The target was small nuclear ribonucleoprotein Sm D2 from Protostomia, a member of the spliceosome's Sm ring. The site combined a strand surface of mixed hydrophobic and polar side chains with neighboring loop residues, including the C-terminal tail.

Target sequence: MSVQKPKSEMTSEELSKLEEEEFNTGPLSVLTQSVKNNTQVLINCRNNKKLLGRVKAFDRHFNLVLENVKEMWTEIPKSGKGQKKSKPVNKDRYISKMFLRGDSVILIIRNPLAGPNK

Starting nanobody: QVQLQESGGGLVQAGGSLRLSCTTSGFTSGDAILSWFRQAPGEEREFVGAIWTIFDVTDYADSVEGRFTISRDNAKNTFYLQMNSLKTEDTAVYYCARVSLRELLLGVPNPEIVWGQGTQVTVSS

The predicted pose of the binder on its target:
Amino acid sequence: MSVQKPKSEMTSEELSKLEEEEFNTGPLSVLTQSVKNNTQVLINCRNNKKLLGRVKAFDRHFNLVLENVKEMWTEIPKSGKGQKKSKPVNKDRYISKMFLRGDSVILIIRNPLAGPNK
Amino acid sequence: QVQLQESGGGLVQAGGSLRLSCTTSGFTSGDAILSWFRQAPGEEREFVGAIWTIFDVTDYADSVEGRFTISRDNAKNTFYLQMNSLKTEDTAVYYCARVSLRELLLGVPNPEIVWGQGTQVTVSS
Repeated sequence: MSVQKPKSEMTSEELSKLEEEEFNTGPLSVLTQSVKNNTQVLINCRNNKKLLGRVKAFDRHFNLVLENVKEMWTEIPKSGKGQKKSKPVNKDRYISKMFLRGDSVILIIRNPLAGPNK
Repeated sequence: QVQLQESGGGLVQAGGSLRLSCTTSGFTSGDAILSWFRQAPGEEREFVGAIWTIFDVTDYADSVEGRFTISRDNAKNTFYLQMNSLKTEDTAVYYCARVSLRELLLGVPNPEIVWGQGTQVTVSS
């Protein structure tokens, strides 16, 4: 029975294969597929904003470089005149490119229909 | 149970335009991803584009971007594929599809994808 050696003893080739396997099969695979297929992902952020955009780069901590981003959120306007009414208003803005810290990400959804699926 | 039906297919000359409709019947509450696909004879089904009902944001395959536009009419439970500057390579059976965003957010392992029956688009030169 063989024992897998520690990363500190692995060759450069062995480390590269391990990292590739983690990115293709682990939780980051959603992002790997988005980069490979240039598909949109929906991201829920901690500040109650949603981002719909394309992932151009990412790391193992879910830090993201996003492009062609539509940032979306809902506001309940303060009553400017008269009595309170609380009809929510949807807001959005376009961001051509952004960096998003991984600790701001709650959830990432890839469109399962938008690219090759297996 | 949700069903989708495409309409508006037909024969059109290259350079022309055509608008496809996809009408939803049955109960369809909640946000979704609404998509168009196409399949030419002997080929695999190809993604054409999608509209996310969250803020009506669209996504298109590179081969159709700038020529095709997806929109929807909530009052009619219908979404559309406007196809302009048609090429003979656009000849295919076009299908619409729907997947519930709620099922995706809940992490359902096999989210239900509802497909239409297809409509033929033929682009002649």

Numbering is sequential along each chain and follows no antibody scheme. Structures and effects on binding were all computed rather than measured, each verdict resting on a prediction model's assessment of the interface. Every mutant was built on the incumbent, the best design so far, and compared with it.

The first mutant combined S35->V, F55->W and L105->M, and was predicted to impair binding. Originally, S35 in CDR1 grazed target N111 and L113, F55 in CDR2 lay against target M72 and N90, and L105 in CDR3 met target L107 and I109. The mutant could not be placed reliably, and no single replacement could be blamed.

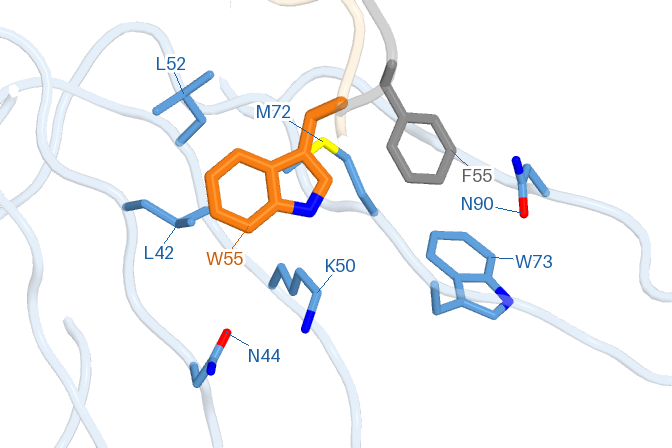
F55->W near target M72 and N90, with the old side chain gray, the new one orange and target residues blue. The close-ups each come from a single predicted structure, whose polar contacts are dashed; the text goes by what most predictions agree on, which may be fewer bonds.

A97->M in CDR3 was computed to be unfavorable. The alanine had only brushed target L113, and with methionine there was no convincing bound arrangement. There may have been too little room for a long side chain.

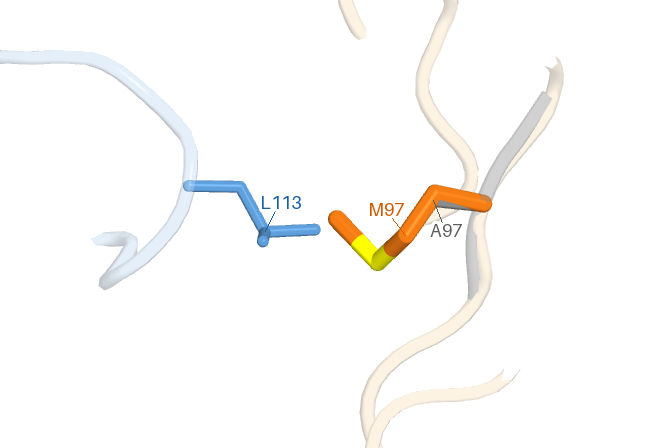
A97->M beside target L113, overlaid on the earlier pose.

V57->Y in CDR2 was predicted to impair binding. Valine had rested on target L52 and K70, whereas the tyrosine mutant had no dependable placement. A large ring plausibly crowded this strand surface.

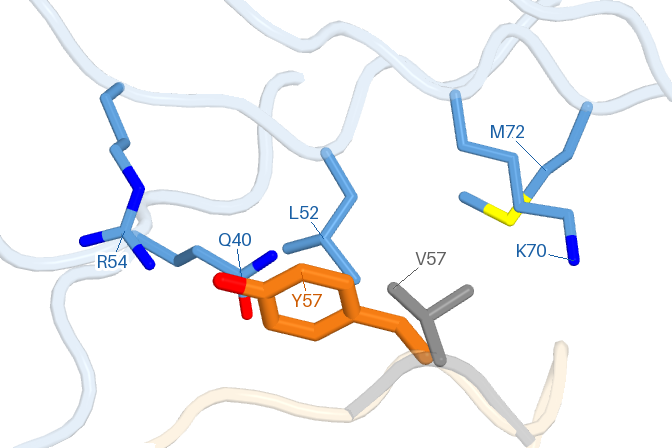
V57->Y near target L52 and K70, overlaid on the earlier pose.

F55->I was computed to be unfavorable. The ring had covered target M72 and N90, and without it the complex became uncertain. Isoleucine is also hydrophobic, so reach or shape probably mattered.

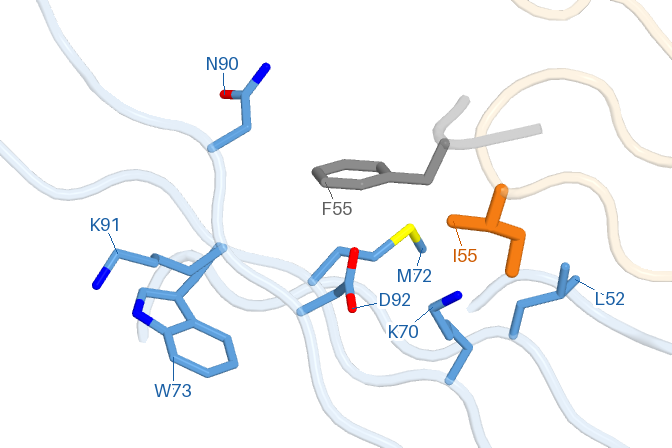
F55->I with target K70, M72 and N90.

Another replacement in CDR2, V57->H, was predicted to impair binding. Valine's contacts with target L52 and K70 again gave way to an unreliable model. Taken with the tyrosine result, this suggested that rings fitted poorly here.

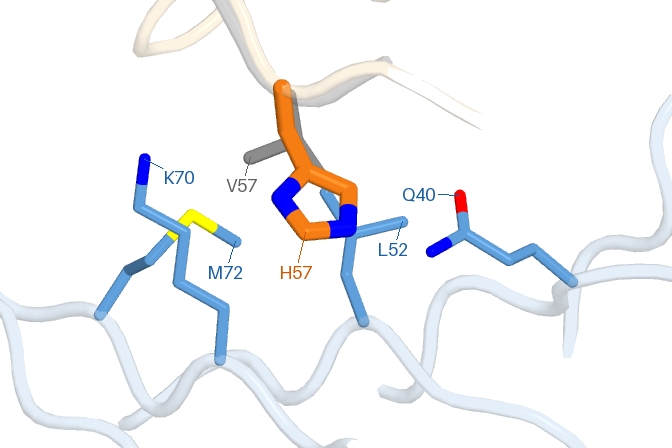
V57->H with target Q40, L52, K70 and M72.

Together, I33->L, V57->S and I113->P were computed to be neutral, so the starting design stayed. Binder L33 in CDR1 still met target N111, and binder P113 in CDR3 still met target L113. The smaller S57 only skimmed target L52 and K70, and binder W52 lost touch with target N111, at no evident net cost.

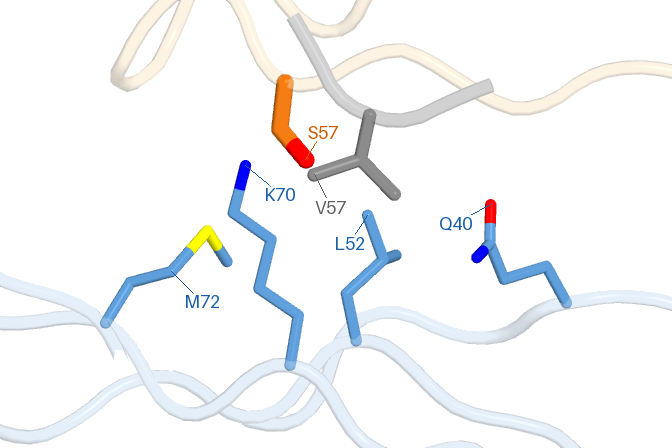
V57->S with target Q40, L52, K70 and M72.

W52->T in CDR2 was predicted to impair binding. Tryptophan had hydrogen-bonded to target Q40 while covering target L42, L52 and N111. Threonine left the binding mode unsettled, probably because it cannot span the strands and tail as an indole ring can.

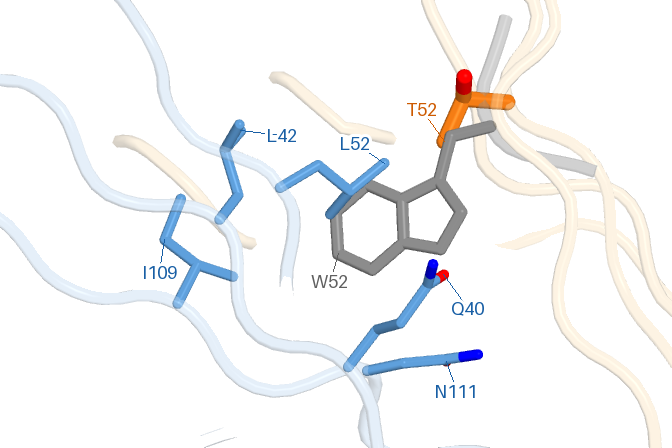
W52->T near target Q40, L42 and N111, overlaid on the earlier pose.

R102->A in CDR3 was predicted to improve binding, and this mutant became the incumbent. Neither residue touched the target consistently, so direct contacts did not explain the gain. Elsewhere, binder T58 and V108 gained backbone hydrogen bonds to target K70 and R110, respectively. Binder F55 reached target L107, while binder F47 left target A114. Removing a positive charge may have helped against this basic site, or let the loop settle differently.

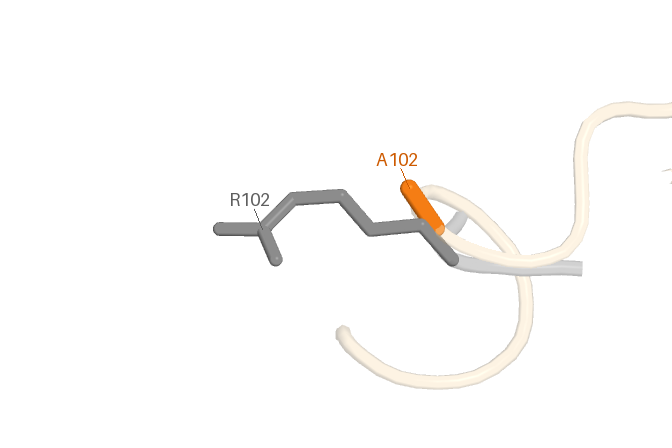
R102->A with the old binder overlaid on the new pose and no target residue close enough to draw.

Added to that design, A50->T in CDR2 was computed to be favorable and was kept. Alanine had no lasting contact, whereas threonine hydrogen-bonded to target N111. Binder S35 also settled against target L113 and bonded to its backbone, and binder F47 regained target A114, although contacts with target K50, L107 and P112 were lost. The small added hydroxyl seemed to help seat the tail.

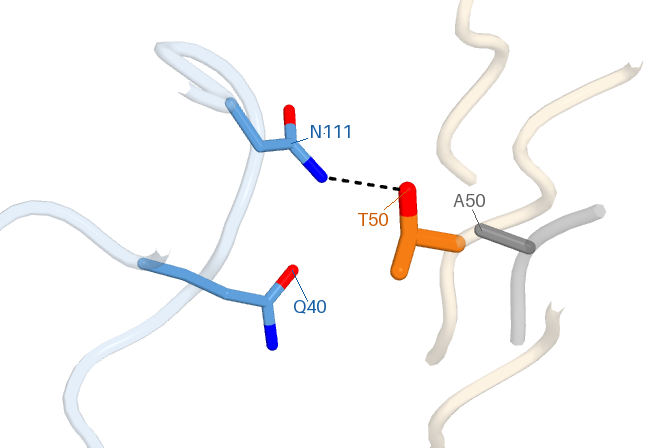
A50->T with target Q40 and N111.

L105->M alone was predicted to leave binding about the same and was not kept. Leucine touched target I109, and the longer methionine reached target L107 as well. Binder W52 gained a hydrogen bond to target Q40 but lost target V41 and I109, so gains and losses may have canceled.

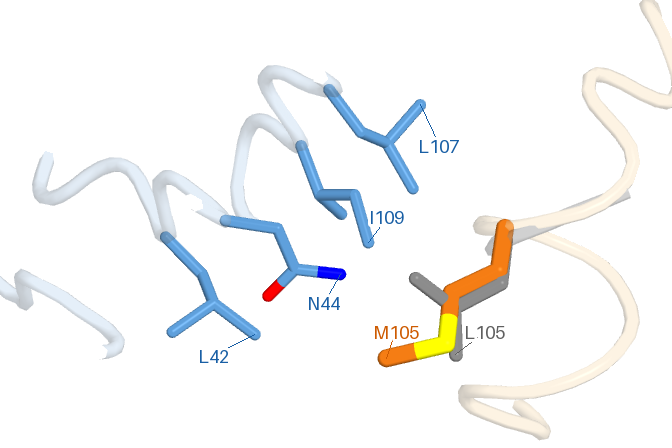
L105->M near target L107 and I109, with the old binder overlaid on the new pose.

F55->V was computed to be unfavorable. In this incumbent, F55 lay on target L42, N44 and K50. Valine kept the other contacts but not target N44, and a salt bridge between binder D59 and target K70 disappeared. As with isoleucine, a side chain branching close to the backbone apparently offered too little reach.

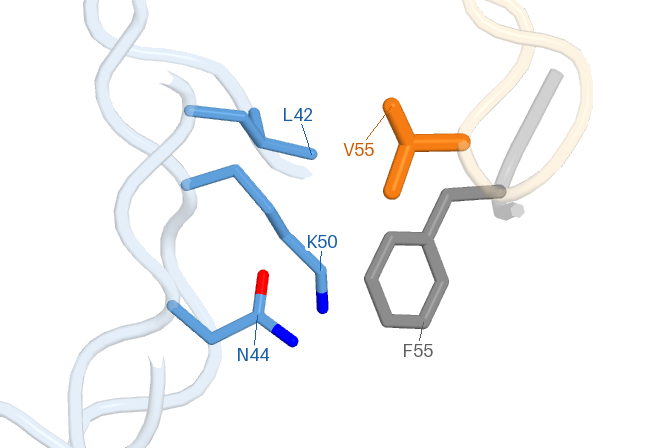
F55->V with target L42, N44 and K50.

P111->M in CDR3 was predicted to impair binding. Proline had lightly touched target R110 and P112, while methionine only grazed the latter, and binder D59 lost its salt bridge to target K70. Such faint local contacts explained little, but proline may have been holding the loop in shape.

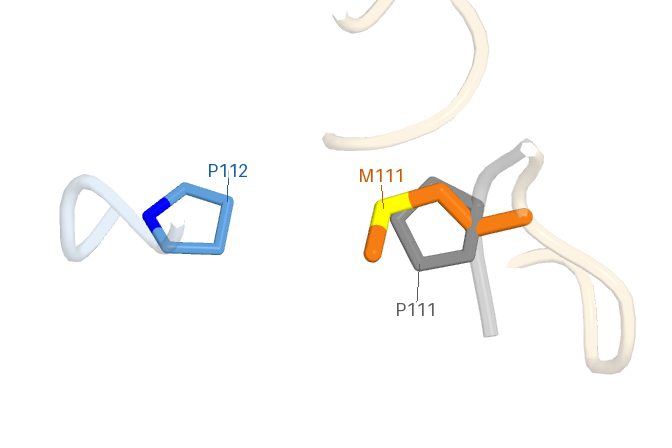
P111->M beside target P112, with the old binder overlaid on the new pose.

The combination of W52->Y, L104->D and P109->D was computed to be strongly unfavorable. W52 had spanned target V41, L42, L52 and I109 through N111. In CDR3, L104 had covered target I109 and P112, and P109 had brushed target R110. No trustworthy complex emerged. A smaller ring or a charge on a hydrophobic patch could each be costly, but their effects were not separated.

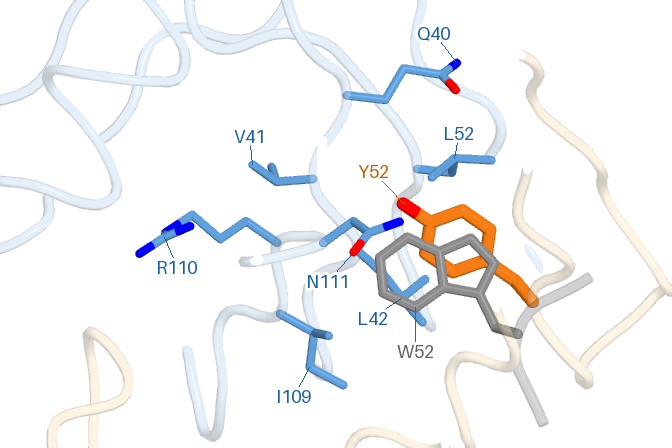
W52->Y with target V41, L42, L52, I109 and N111.

F55->Y was computed to make little difference, and the incumbent stayed. Tyrosine preserved the contacts with target L42, N44 and K50 and added a hydrogen bond to that asparagine. The bond may only have repaid the cost of taking the hydroxyl out of water.

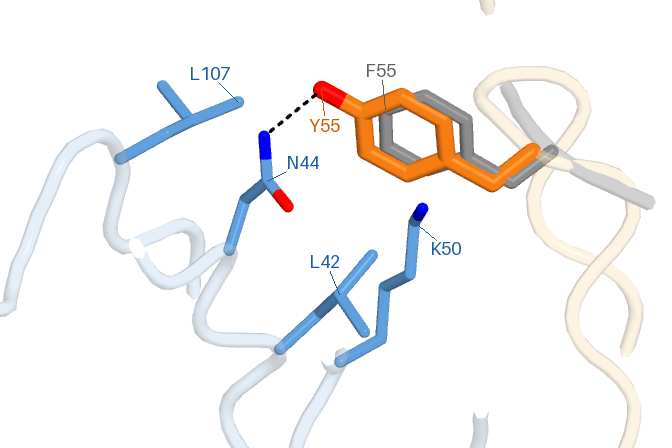
F55->Y with target L42, N44, K50 and L107.

S35->M was predicted to impair binding severely. Serine had nestled against target L113 and hydrogen-bonded to its backbone, whereas the mutant had no credible placement. Methionine lacks the hydroxyl, and its bulk probably intruded on the space for the tail.

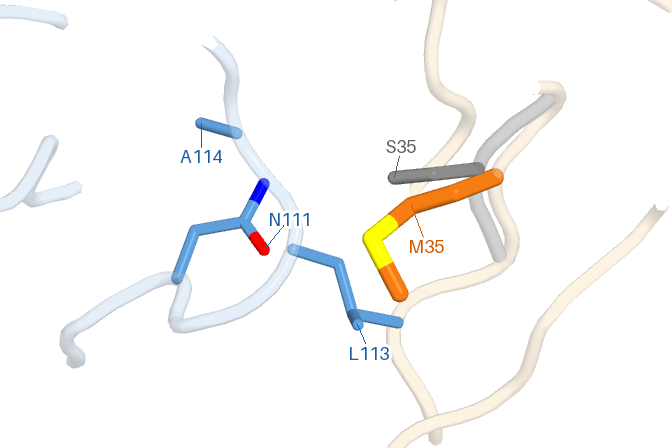
S35->M near target N111, L113 and A114, overlaid on the earlier pose.

W52->G was computed to be highly unfavorable. It removed the side chain linking target V41, L42 and L52 with target I109 through N111, and left the complex poorly defined. Like the threonine result, this pointed to tryptophan as a central anchor.

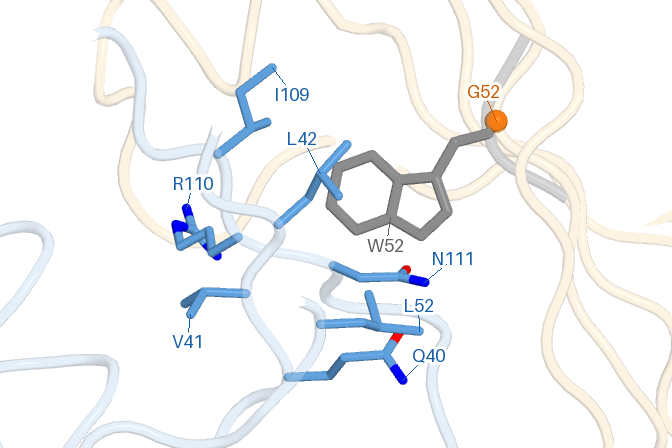
W52->G near target L42, L52, I109 and N111, overlaid on the earlier pose.

A mutant carrying F55->M, V57->S and L105->M was predicted to improve binding and became the incumbent. M55 kept target K50, traded target L42 and N44 for L52, K70 and M72, and made a backbone hydrogen bond to target K70. S57 kept target L52, gave up target L42 and M72, and hydrogen-bonded to target Q40. M105 added target L107 to its contact with target I109. Binder W52 gained a bond to target Q40, while binder D59 and T58 lost theirs to target Q40 and K70, respectively. L105->M had been neutral alone, hinting that the CDR2 changes mattered, but the credit belonged to the set.

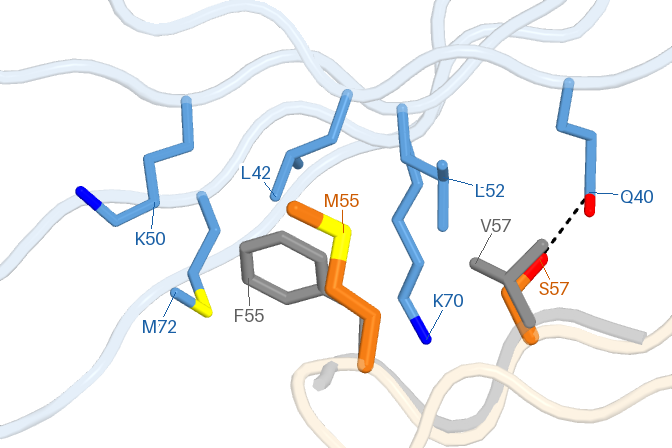
F55->M and V57->S near target Q40, L52, K70 and M72, with the old binder overlaid on the new pose.

S57->P was computed to be unfavorable. Proline touched target K70 and M72 as well as L52, but lacked serine's hydrogen bond to target Q40. Binder W52 drew away from target Q40 and V41, and binder M55 exchanged target K50 for N90. The missing hydroxyl and stiffer backbone may have outweighed the added contact.

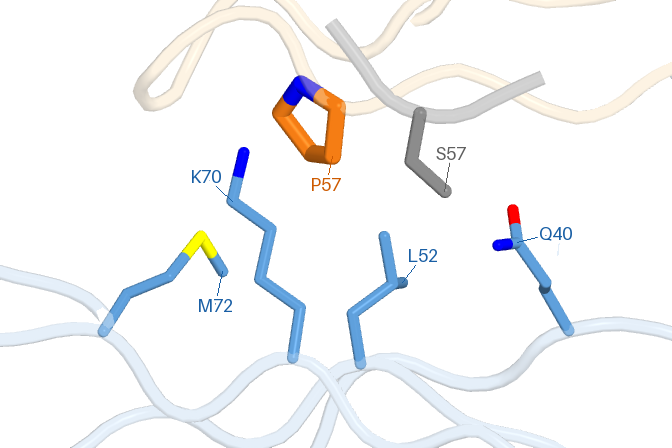
S57->P with target Q40, L52, K70 and M72.

The best design therefore carried A50->T, F55->M, V57->S, R102->A and L105->M. It was predicted to bind far better than the start, with a confidently modeled interface.

Final sequence: QVQLQESGGGLVQAGGSLRLSCTTSGFTSGDAILSWFRQAPGEEREFVGTIWTIMDSTDYADSVEGRFTISRDNAKNTFYLQMNSLKTEDTAVYYCARVSLAELMLGVPNPEIVWGQGTQVTVSS

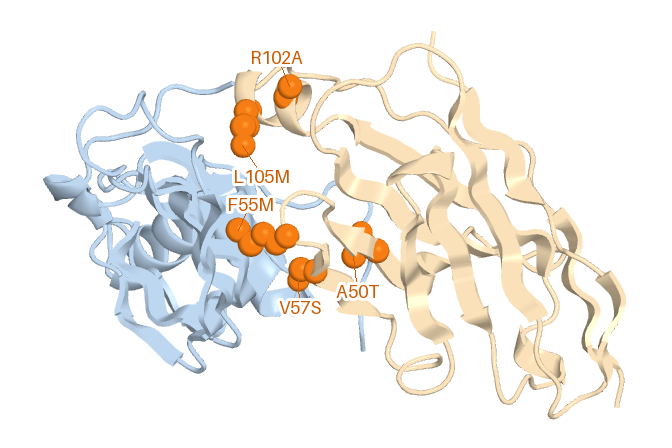
The final complex, with the target pale blue, the binder pale orange and side chains that differ from the start as orange spheres.

The predictions favored a binder that held both the strands and the tail, with tryptophan at binder position 52 bridging them. Small hydroxyl side chains suited binder positions 35 and 50, bonding to the backbone of target L113 and to target N111. Binder F37, F47, A97, V99 and I113 gave target L113 hydrophobic surroundings, binder L104 and M105 covered target L107, I109 and P112, and binder D59 paired with target R54. Methionine at binder positions 55 and 105 with serine at 57 was favored as a set, and alanine was preferred to arginine at 102. On the binder, the predictions argued against shrinking W52, adding bulk at 35 or 97, putting valine or isoleucine at 55, placing an aromatic ring or proline at 57, and exchanging P111 for methionine.